Student: The target is a MarR family winged helix-turn-helix transcriptional regulator from Bacteroidota: MENCASKYSGCLYYSANALARNMTRLADKAFIGLGMSSSYAFLLMTANEKPGIQPKEICQYLQLSPSTVTRLIEKMEYKGLLKRKKVGRKTEVYPTKNGLAIQSDIIKAWNDLNDRYTSILGMNFSTQLTTRIHDANLKFE

The starting nanobody, numbered sequentially along its chain, is: EVQLVESGGGVVQPGGSLRLSCVASRIGFKYITMAWYRQTPGNQRDWLATIKPDGSTNYADSVKGRFTVSRDNAKNTVYLQMNSLRPEDTALYYCRDMLWGYWGQGTLVTVSS

Modelled complex:
């Protein structure tokens, strides 16, 4: 019997939300020096890897709502990191030269995040946990 | 659109050596931590080695002293030098991009006489 364990450690809901809070804290620390949140970093990385990507593809890749993606693109456009281009009835998203220049810094922030949680959890445990969480999430779809 | 392609697997005798390669098609490879894993039938993938952008490495106890991970950033390639191979090293070997957790298709290593 765990003497100091949380009363709710056997509850999936409590445990999942506690993990999410821990992961968010690590991500906030890893990305603070970049000057943008992970959501913006993911969007910019995606556009850098696939110039001309459409907002609907971004929604699918990042699992975000259309309104969220539009807001992120507008913010990145204002910052001079992305540019939208109308091609017929479609909108295409391109990185700017400044957007491309940030890619290495984004990757460094992601390495920092990875290092933070793998140092705590260990490599095998981190991999196994990620797989189990992904498999569980697929069941809720 | 990240693609990782492992190669260099094959059949070798116990005590033999192999060098595995993994070519990554991605921007910023030199900034990405890379790792090697292996998998036997019916088991989960086991971590073997990690190499960070600065060249620092870490190894699982089961392979320490026998396996060496290295990288060539100009070729977007990570290597696994495997020496003193044993029958229990028979497995499908995967490289992994630790940024997004992408996996290659794997390359088979068989150690048998």
């Amino acid at each position: 019997m765990e003497n100091c364990a949380s009363k709710y450690s056997g509850c999936l809901y409590y445990s999942a939300n506690a993990l999410a809070r821990n992961m968010t804290r690590l991500a906030d620390k890893a990305f603070i020096g970049l000057g943008m949140s992970s959501s913006y970093a993911f969007l910019l990385m995606t556009a850098n890897e696939k110039p001309g990507i459409q907002p609907k593809e971004i929604c699918q890749y990042l699992q975000l709502s259309p309104s969220t993606v539009t807001r992120l693109i507008e913010k990145m456009e204002y910052k001079g990191l992305l540019k939208r281009k109308k091609v017929g009835r479609k909108t295409e998203v391109y990185p700017t030269k400044n957007g491309l220049a940030i890619q290495s810094d984004i990757i460094k922030a992601w390495n920092d995040l990875n290092d933070r949680y793998t140092s705590i959890l260990g490599m095998n445990f981190s991999t196994q946990l990620t797989t189990r969480i992904h498999d569980a999430n697929l069941k809720f779809e | 659109e990240v693609q990782l392609v492992e190669s260099g697997g094959g059949v070798v005798q116990p005590g033999g050596s192999l060098r595995l390669s993994c070519v990554a098609s991605r921007i910023g490879f030199k900034y990405i931590t890379m790792a090697w894993y292996r998998q036997t039938p019916g088991n989960q993938r086991d971590w073997l080695a990690t190499i960070k952008p600065d060249g620092s490495t870490n190894y699982a106890d089961s392979v320490k002293g026998r396996f060496t991970v290295s990288r060539d950033n100009a070729k977007n390639t990570v290597y696994l030098q495997m020496n003193s191979l044993r029958p229990e090293d028979t497995a499908l070997y995967y490289c992994r991009d630790m940024l997004w957790g992408y996996w290659g298709q794997g390359t088979l290593v068989t150690v048998s006489s």

Tutor: All structures and binding effects here come from computer predictions, not laboratory measurements.

Student: What is the expected binding outcome of T to D at position 50 of the nanobody?

Tutor: It is likely comparable to the start, which remains the best design so far. This CDR2 threonine only grazes the target's M123, and aspartate does the same, so the position seems to contribute little.

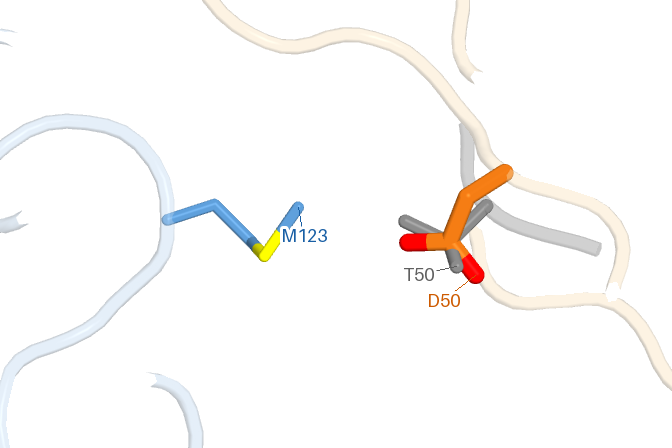
T to D at position 50 beside target M123, with the old side chain gray, the new one orange and target residues blue. In every panel, a dashed line is a polar contact in that particular model; the text follows the consensus of the predictions, so the two can differ.

Student: What happens to binding with I to L at position 27 and L to D at position 99?

Tutor: It is predicted to get far weaker, so neither is kept. I27 in CDR1 has no stable contact, while L99 in CDR3 rests against the target's M45 and W110. Putting a charge against those nonpolar side chains is plausibly costly, but the variant has no reliable placement, and the two effects cannot be separated.

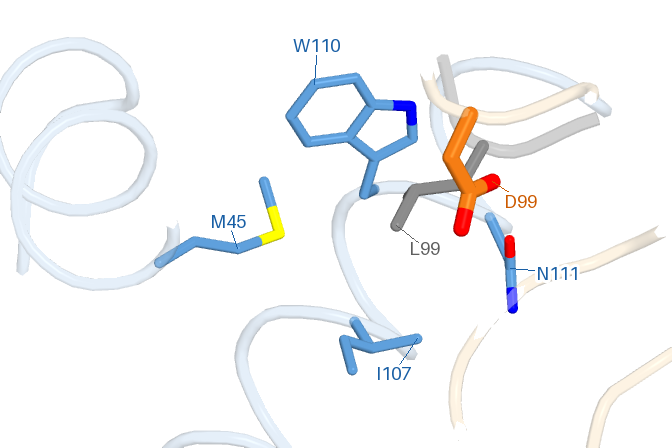
L to D at position 99, with target M45, I107, W110 and N111.

Student: Verdict on G to P at position 28 with K to Q at position 52?

Tutor: Detrimental, by prediction, and both are dropped. G28 in CDR1 has no lasting contact, and K52 in CDR2 just brushes the target's D115. Proline could constrain the loop, and glutamine removes a positive charge near an acid, but the variant's binding geometry is too uncertain to confirm either explanation.

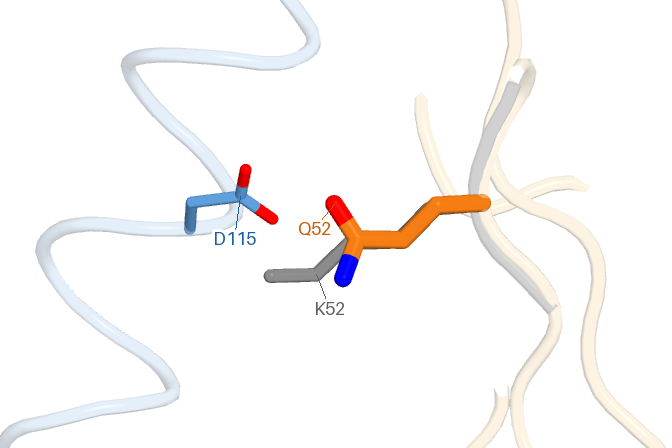
K to Q at position 52 near target D115, with the variant laid onto the earlier design's pose.

Student: How is I to F at position 32 expected to compare?

Tutor: Binding is likely improved, making this the best design so far. The CDR1 isoleucine scarcely reaches the target's I107 and N111, whereas phenylalanine lies against I107. The binder's L99 also gains contact with target N111 and N114. The larger nonpolar ring probably fills space along this helix and helps seat CDR3.

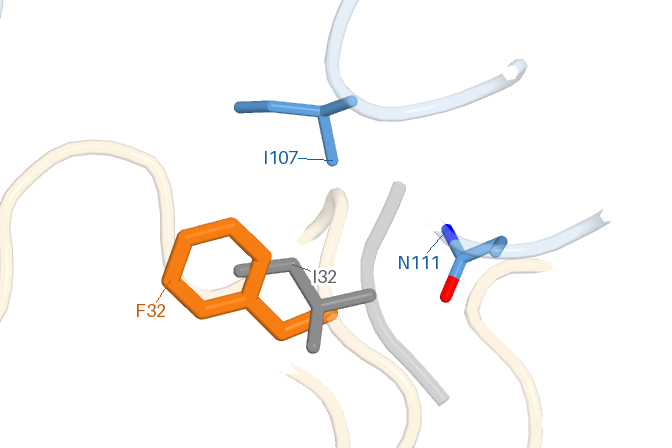
I to F at position 32, with target I107 and N111.

Student: What happens if we go with Y to E at position 31 and R to G at position 96?

Tutor: Predicted binding gets weaker, so we keep neither. In CDR1, glutamate retains tyrosine's contacts with target S104 and I107, but trades a backbone hydrogen bond to N111 for a bond to S104. In CDR3, glycine loses arginine's hydrogen bond to target T127. The binder's Y37, Q44 and M98 lose hydrogen bonds too, which may outweigh the new bond from its D46 to target Q128.

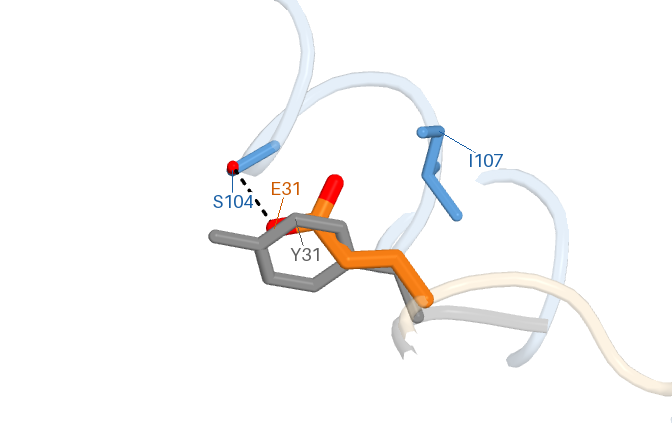
Y to E at position 31, with target S104 and I107.

Student: Verdict on F to Y at position 32 with L to F at position 99?

Tutor: Detrimental in the prediction, and neither stays. Tyrosine still meets the target's I107. Position 99 shifts from target W110, N111 and N114 to M45, I107 and W110. The binder's M98 loses its backbone hydrogen bond to target N114, and its W100 leaves target W110. The added bulk may displace CDR3, though either replacement could be responsible.

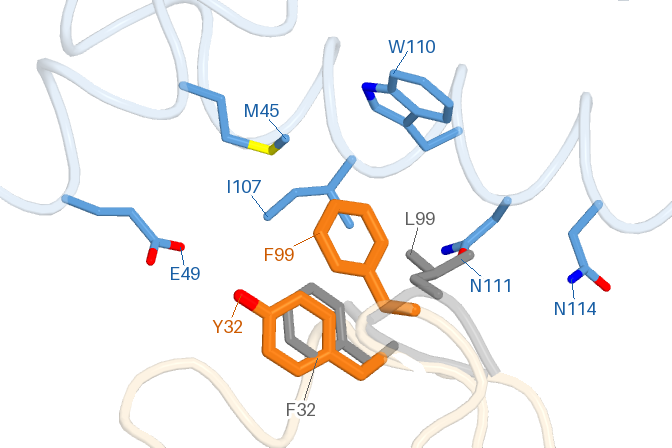
L to F at position 99 and F to Y at position 32, with target residues including M45, I107, W110 and N114.

Student: What is the expected outcome of R to S at position 26 and M to E at position 98?

Tutor: Binding is likely impaired, and both are discarded. Serine cannot replace the salt bridge from R26 in CDR1 to the target's E49. In CDR3, M98 lies against target M123 and bonds through its backbone to N114, while glutamate hardly reaches either. The binder's F32, R96 and L99 also lose contacts, suggesting a broader loosening.

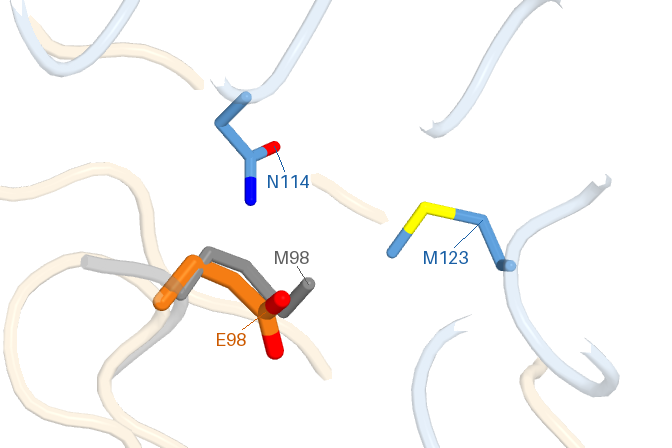
M to E at position 98, with target N114 and M123.

Student: What happens to binding with T to S at position 33?

Tutor: It is predicted to weaken, so threonine stays. This CDR1 residue hydrogen-bonds to the target's N111, which serine only skims, and the binder's L99 loses contact with target N111 and N114. Both side chains carry a hydroxyl, so threonine's extra methyl group probably helps hold it in position.

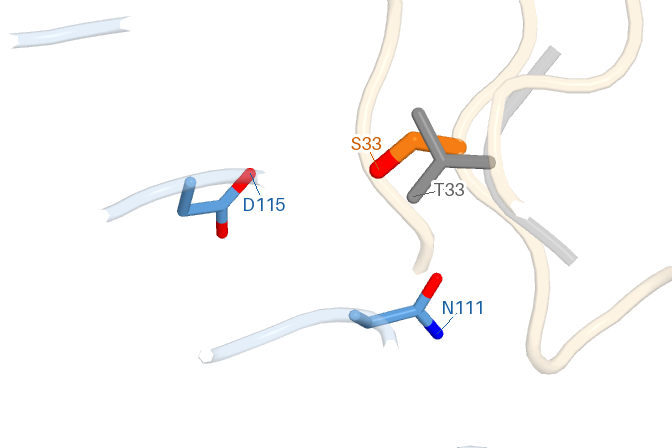
T to S at position 33, with target N111 and D115.

Student: Verdict on Y to D at position 31 with W to L at position 100?

Tutor: Predicted to be beneficial, and the pair joins F32 in the best design so far. Aspartate keeps the contact with target I107 and the backbone hydrogen bond to N111, but not tyrosine's contact with S104. In CDR3, tryptophan touches target M45, E49 and W110, while leucine's clear contact is with W110. These contacts do not explain the gain, and neither replacement can take sole credit.

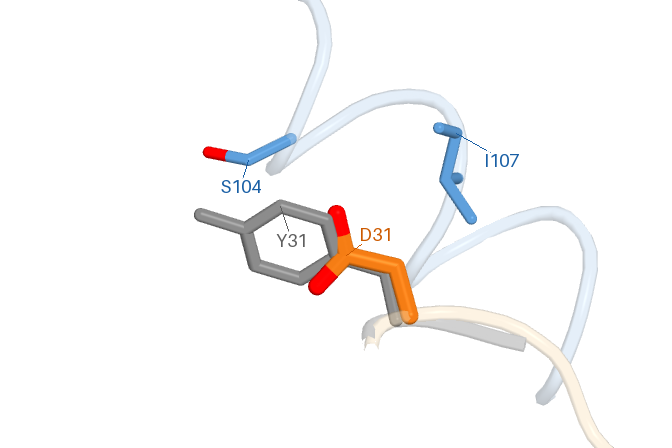
Y to D at position 31, with target S104 and I107.

Student: How are G to L at position 28 and L to P at position 99 expected to fare?

Tutor: Binding is likely improved, and both enter the best design so far. Leucine reaches the target's Q103 and I107, where glycine offers no side chain. Proline keeps contact with target W110 and N111 but gives up N114. The binder's D31 now hydrogen-bonds to target S104 and its M98 settles against N114, although its L100 leaves W110. Added CDR1 contact and a stiffer CDR3 could each help.

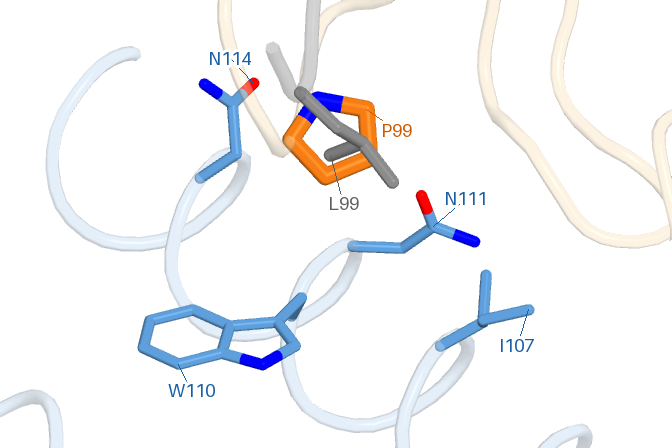
L to P at position 99, with target I107, W110, N111 and N114.

Student: What happens if we go with L to K at position 28?

Tutor: Predicted binding is roughly unchanged, so leucine stays. Lysine meets the same target residues, Q103 and I107, probably because its hydrocarbon stem can stand in for leucine. The binder's I27 gains contacts with target N48 and Q103, without a clear benefit.

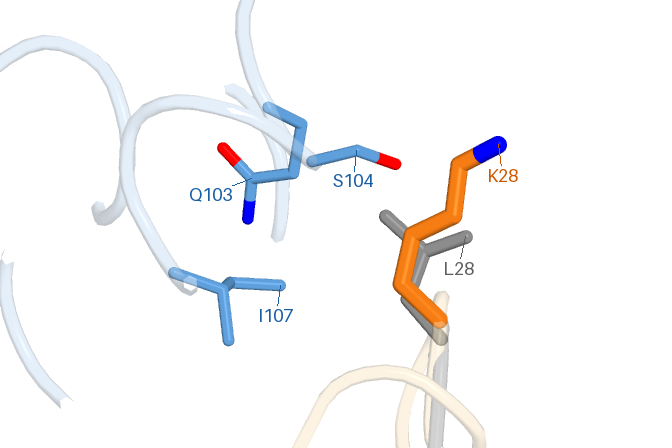
L to K at position 28, with target Q103, S104 and I107.

Student: Verdict on F to E at position 32 with P to S at position 99?

Tutor: Strongly detrimental in the prediction, so neither is adopted. Glutamate still touches the target's I107, but brings a charge to a nonpolar side chain. Serine hydrogen-bonds to target N111 but gives up proline's snug contact with W110 and N111. The binder's R26 also loses its salt bridge, and its T33 a backbone hydrogen bond. One new polar bond seems poor compensation.

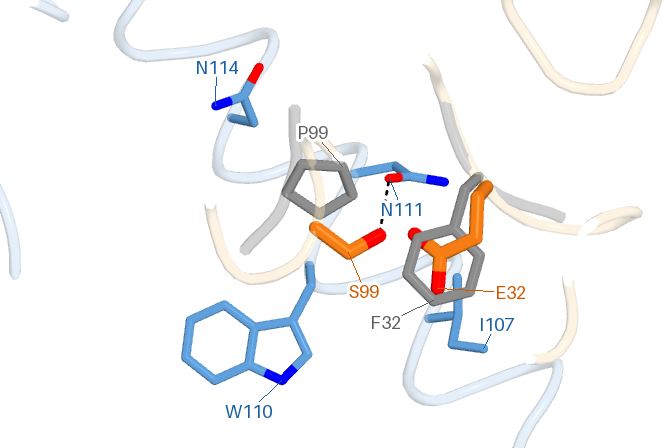
P to S at position 99 and F to E at position 32, with target I107, W110, N111 and N114.

Student: What is the expected outcome of Y to L at position 102?

Tutor: It is likely comparable to the best design so far, which keeps its tyrosine. Neither side chain at this CDR3 position makes a persistent contact with the target, which probably explains the indifference.

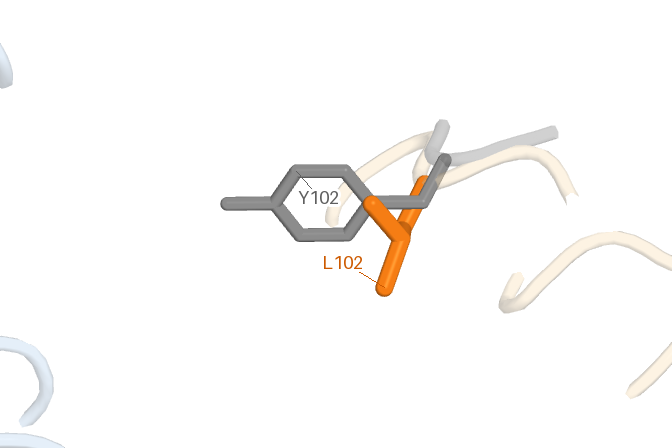
Y to L at position 102, with no target residue close enough to be drawn.

Student: What happens to binding with D to Q at position 31 and R to Y at position 96?

Tutor: It is predicted to get weaker, and both are left out. Glutamine preserves aspartate's contacts with target S104, I107 and N111. Tyrosine rests against target T127 without arginine's hydrogen bond, and the binder's Y37 loses its own bond there, as in the design with G96. CDR3 also shifts toward target W110 and away from M45 and N111. That points toward position 96, without isolating it.

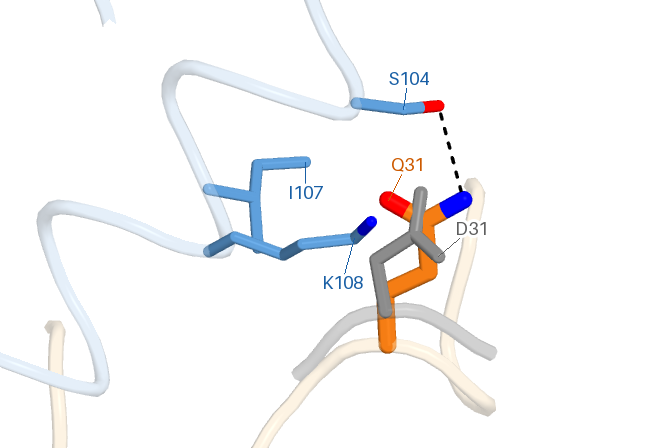
D to Q at position 31, with target S104, I107 and K108.

Student: Verdict on R to G at position 26 with F to L at position 32?

Tutor: Detrimental, as modelled, so the best design so far stands. Glycine removes the salt bridge to the target's E49, while leucine still contacts I107. The lost charge pair is the visible difference, though giving up the ring may also matter.

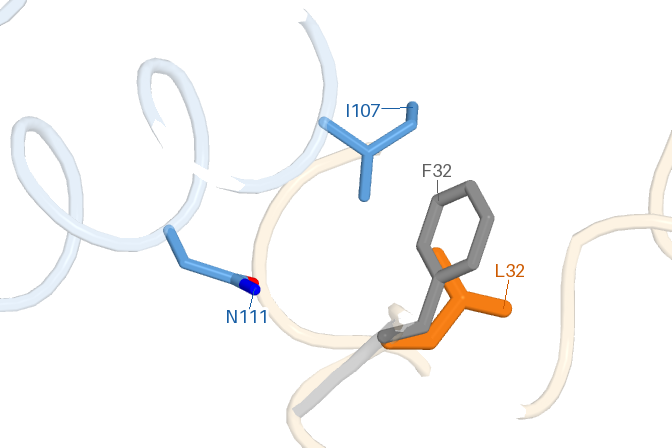
F to L at position 32, with target I107 and N111.

Student: Which design is best overall?

Tutor: The one carrying L28, D31, F32, P99 and L100, predicted to bind far better than the start, with a confidently modelled interface: EVQLVESGGGVVQPGGSLRLSCVASRILFKDFTMAWYRQTPGNQRDWLATIKPDGSTNYADSVKGRFTVSRDNAKNTVYLQMNSLRPEDTALYYCRDMPLGYWGQGTLVTVSS

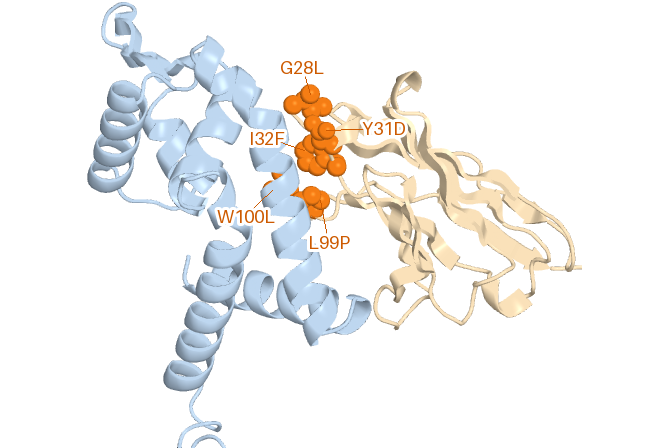
The whole final complex, with the target pale blue, the binder pale orange and side chains that differ from the start as orange spheres.

Student: What does this target want from a binder?

Tutor: The predictions favor nonpolar contact along its helices: binder F32 and L28 against target I107, P99 against W110, L100 against M45, and M98 against M123. Lysine serves about as well at 28, while positions 50 and 102 tolerate the replacements tried.

They also favor well-placed polar partners: binder R26 and K52 forming salt bridges with target E49 and D115, D31 bonding to S104, T33 to N111, and R96 to T127. The nanobody's framework contributes too, with Y37 and W103 at target T127, Q44 at Q128, and W47 at M123 and N124.

They argue against serine at 33, against acidic residues at 32, 98 or 99, and against giving up either arginine. Only the preferences for phenylalanine over isoleucine at 32 and threonine over serine at 33 come from single replacements, so the others are less certain.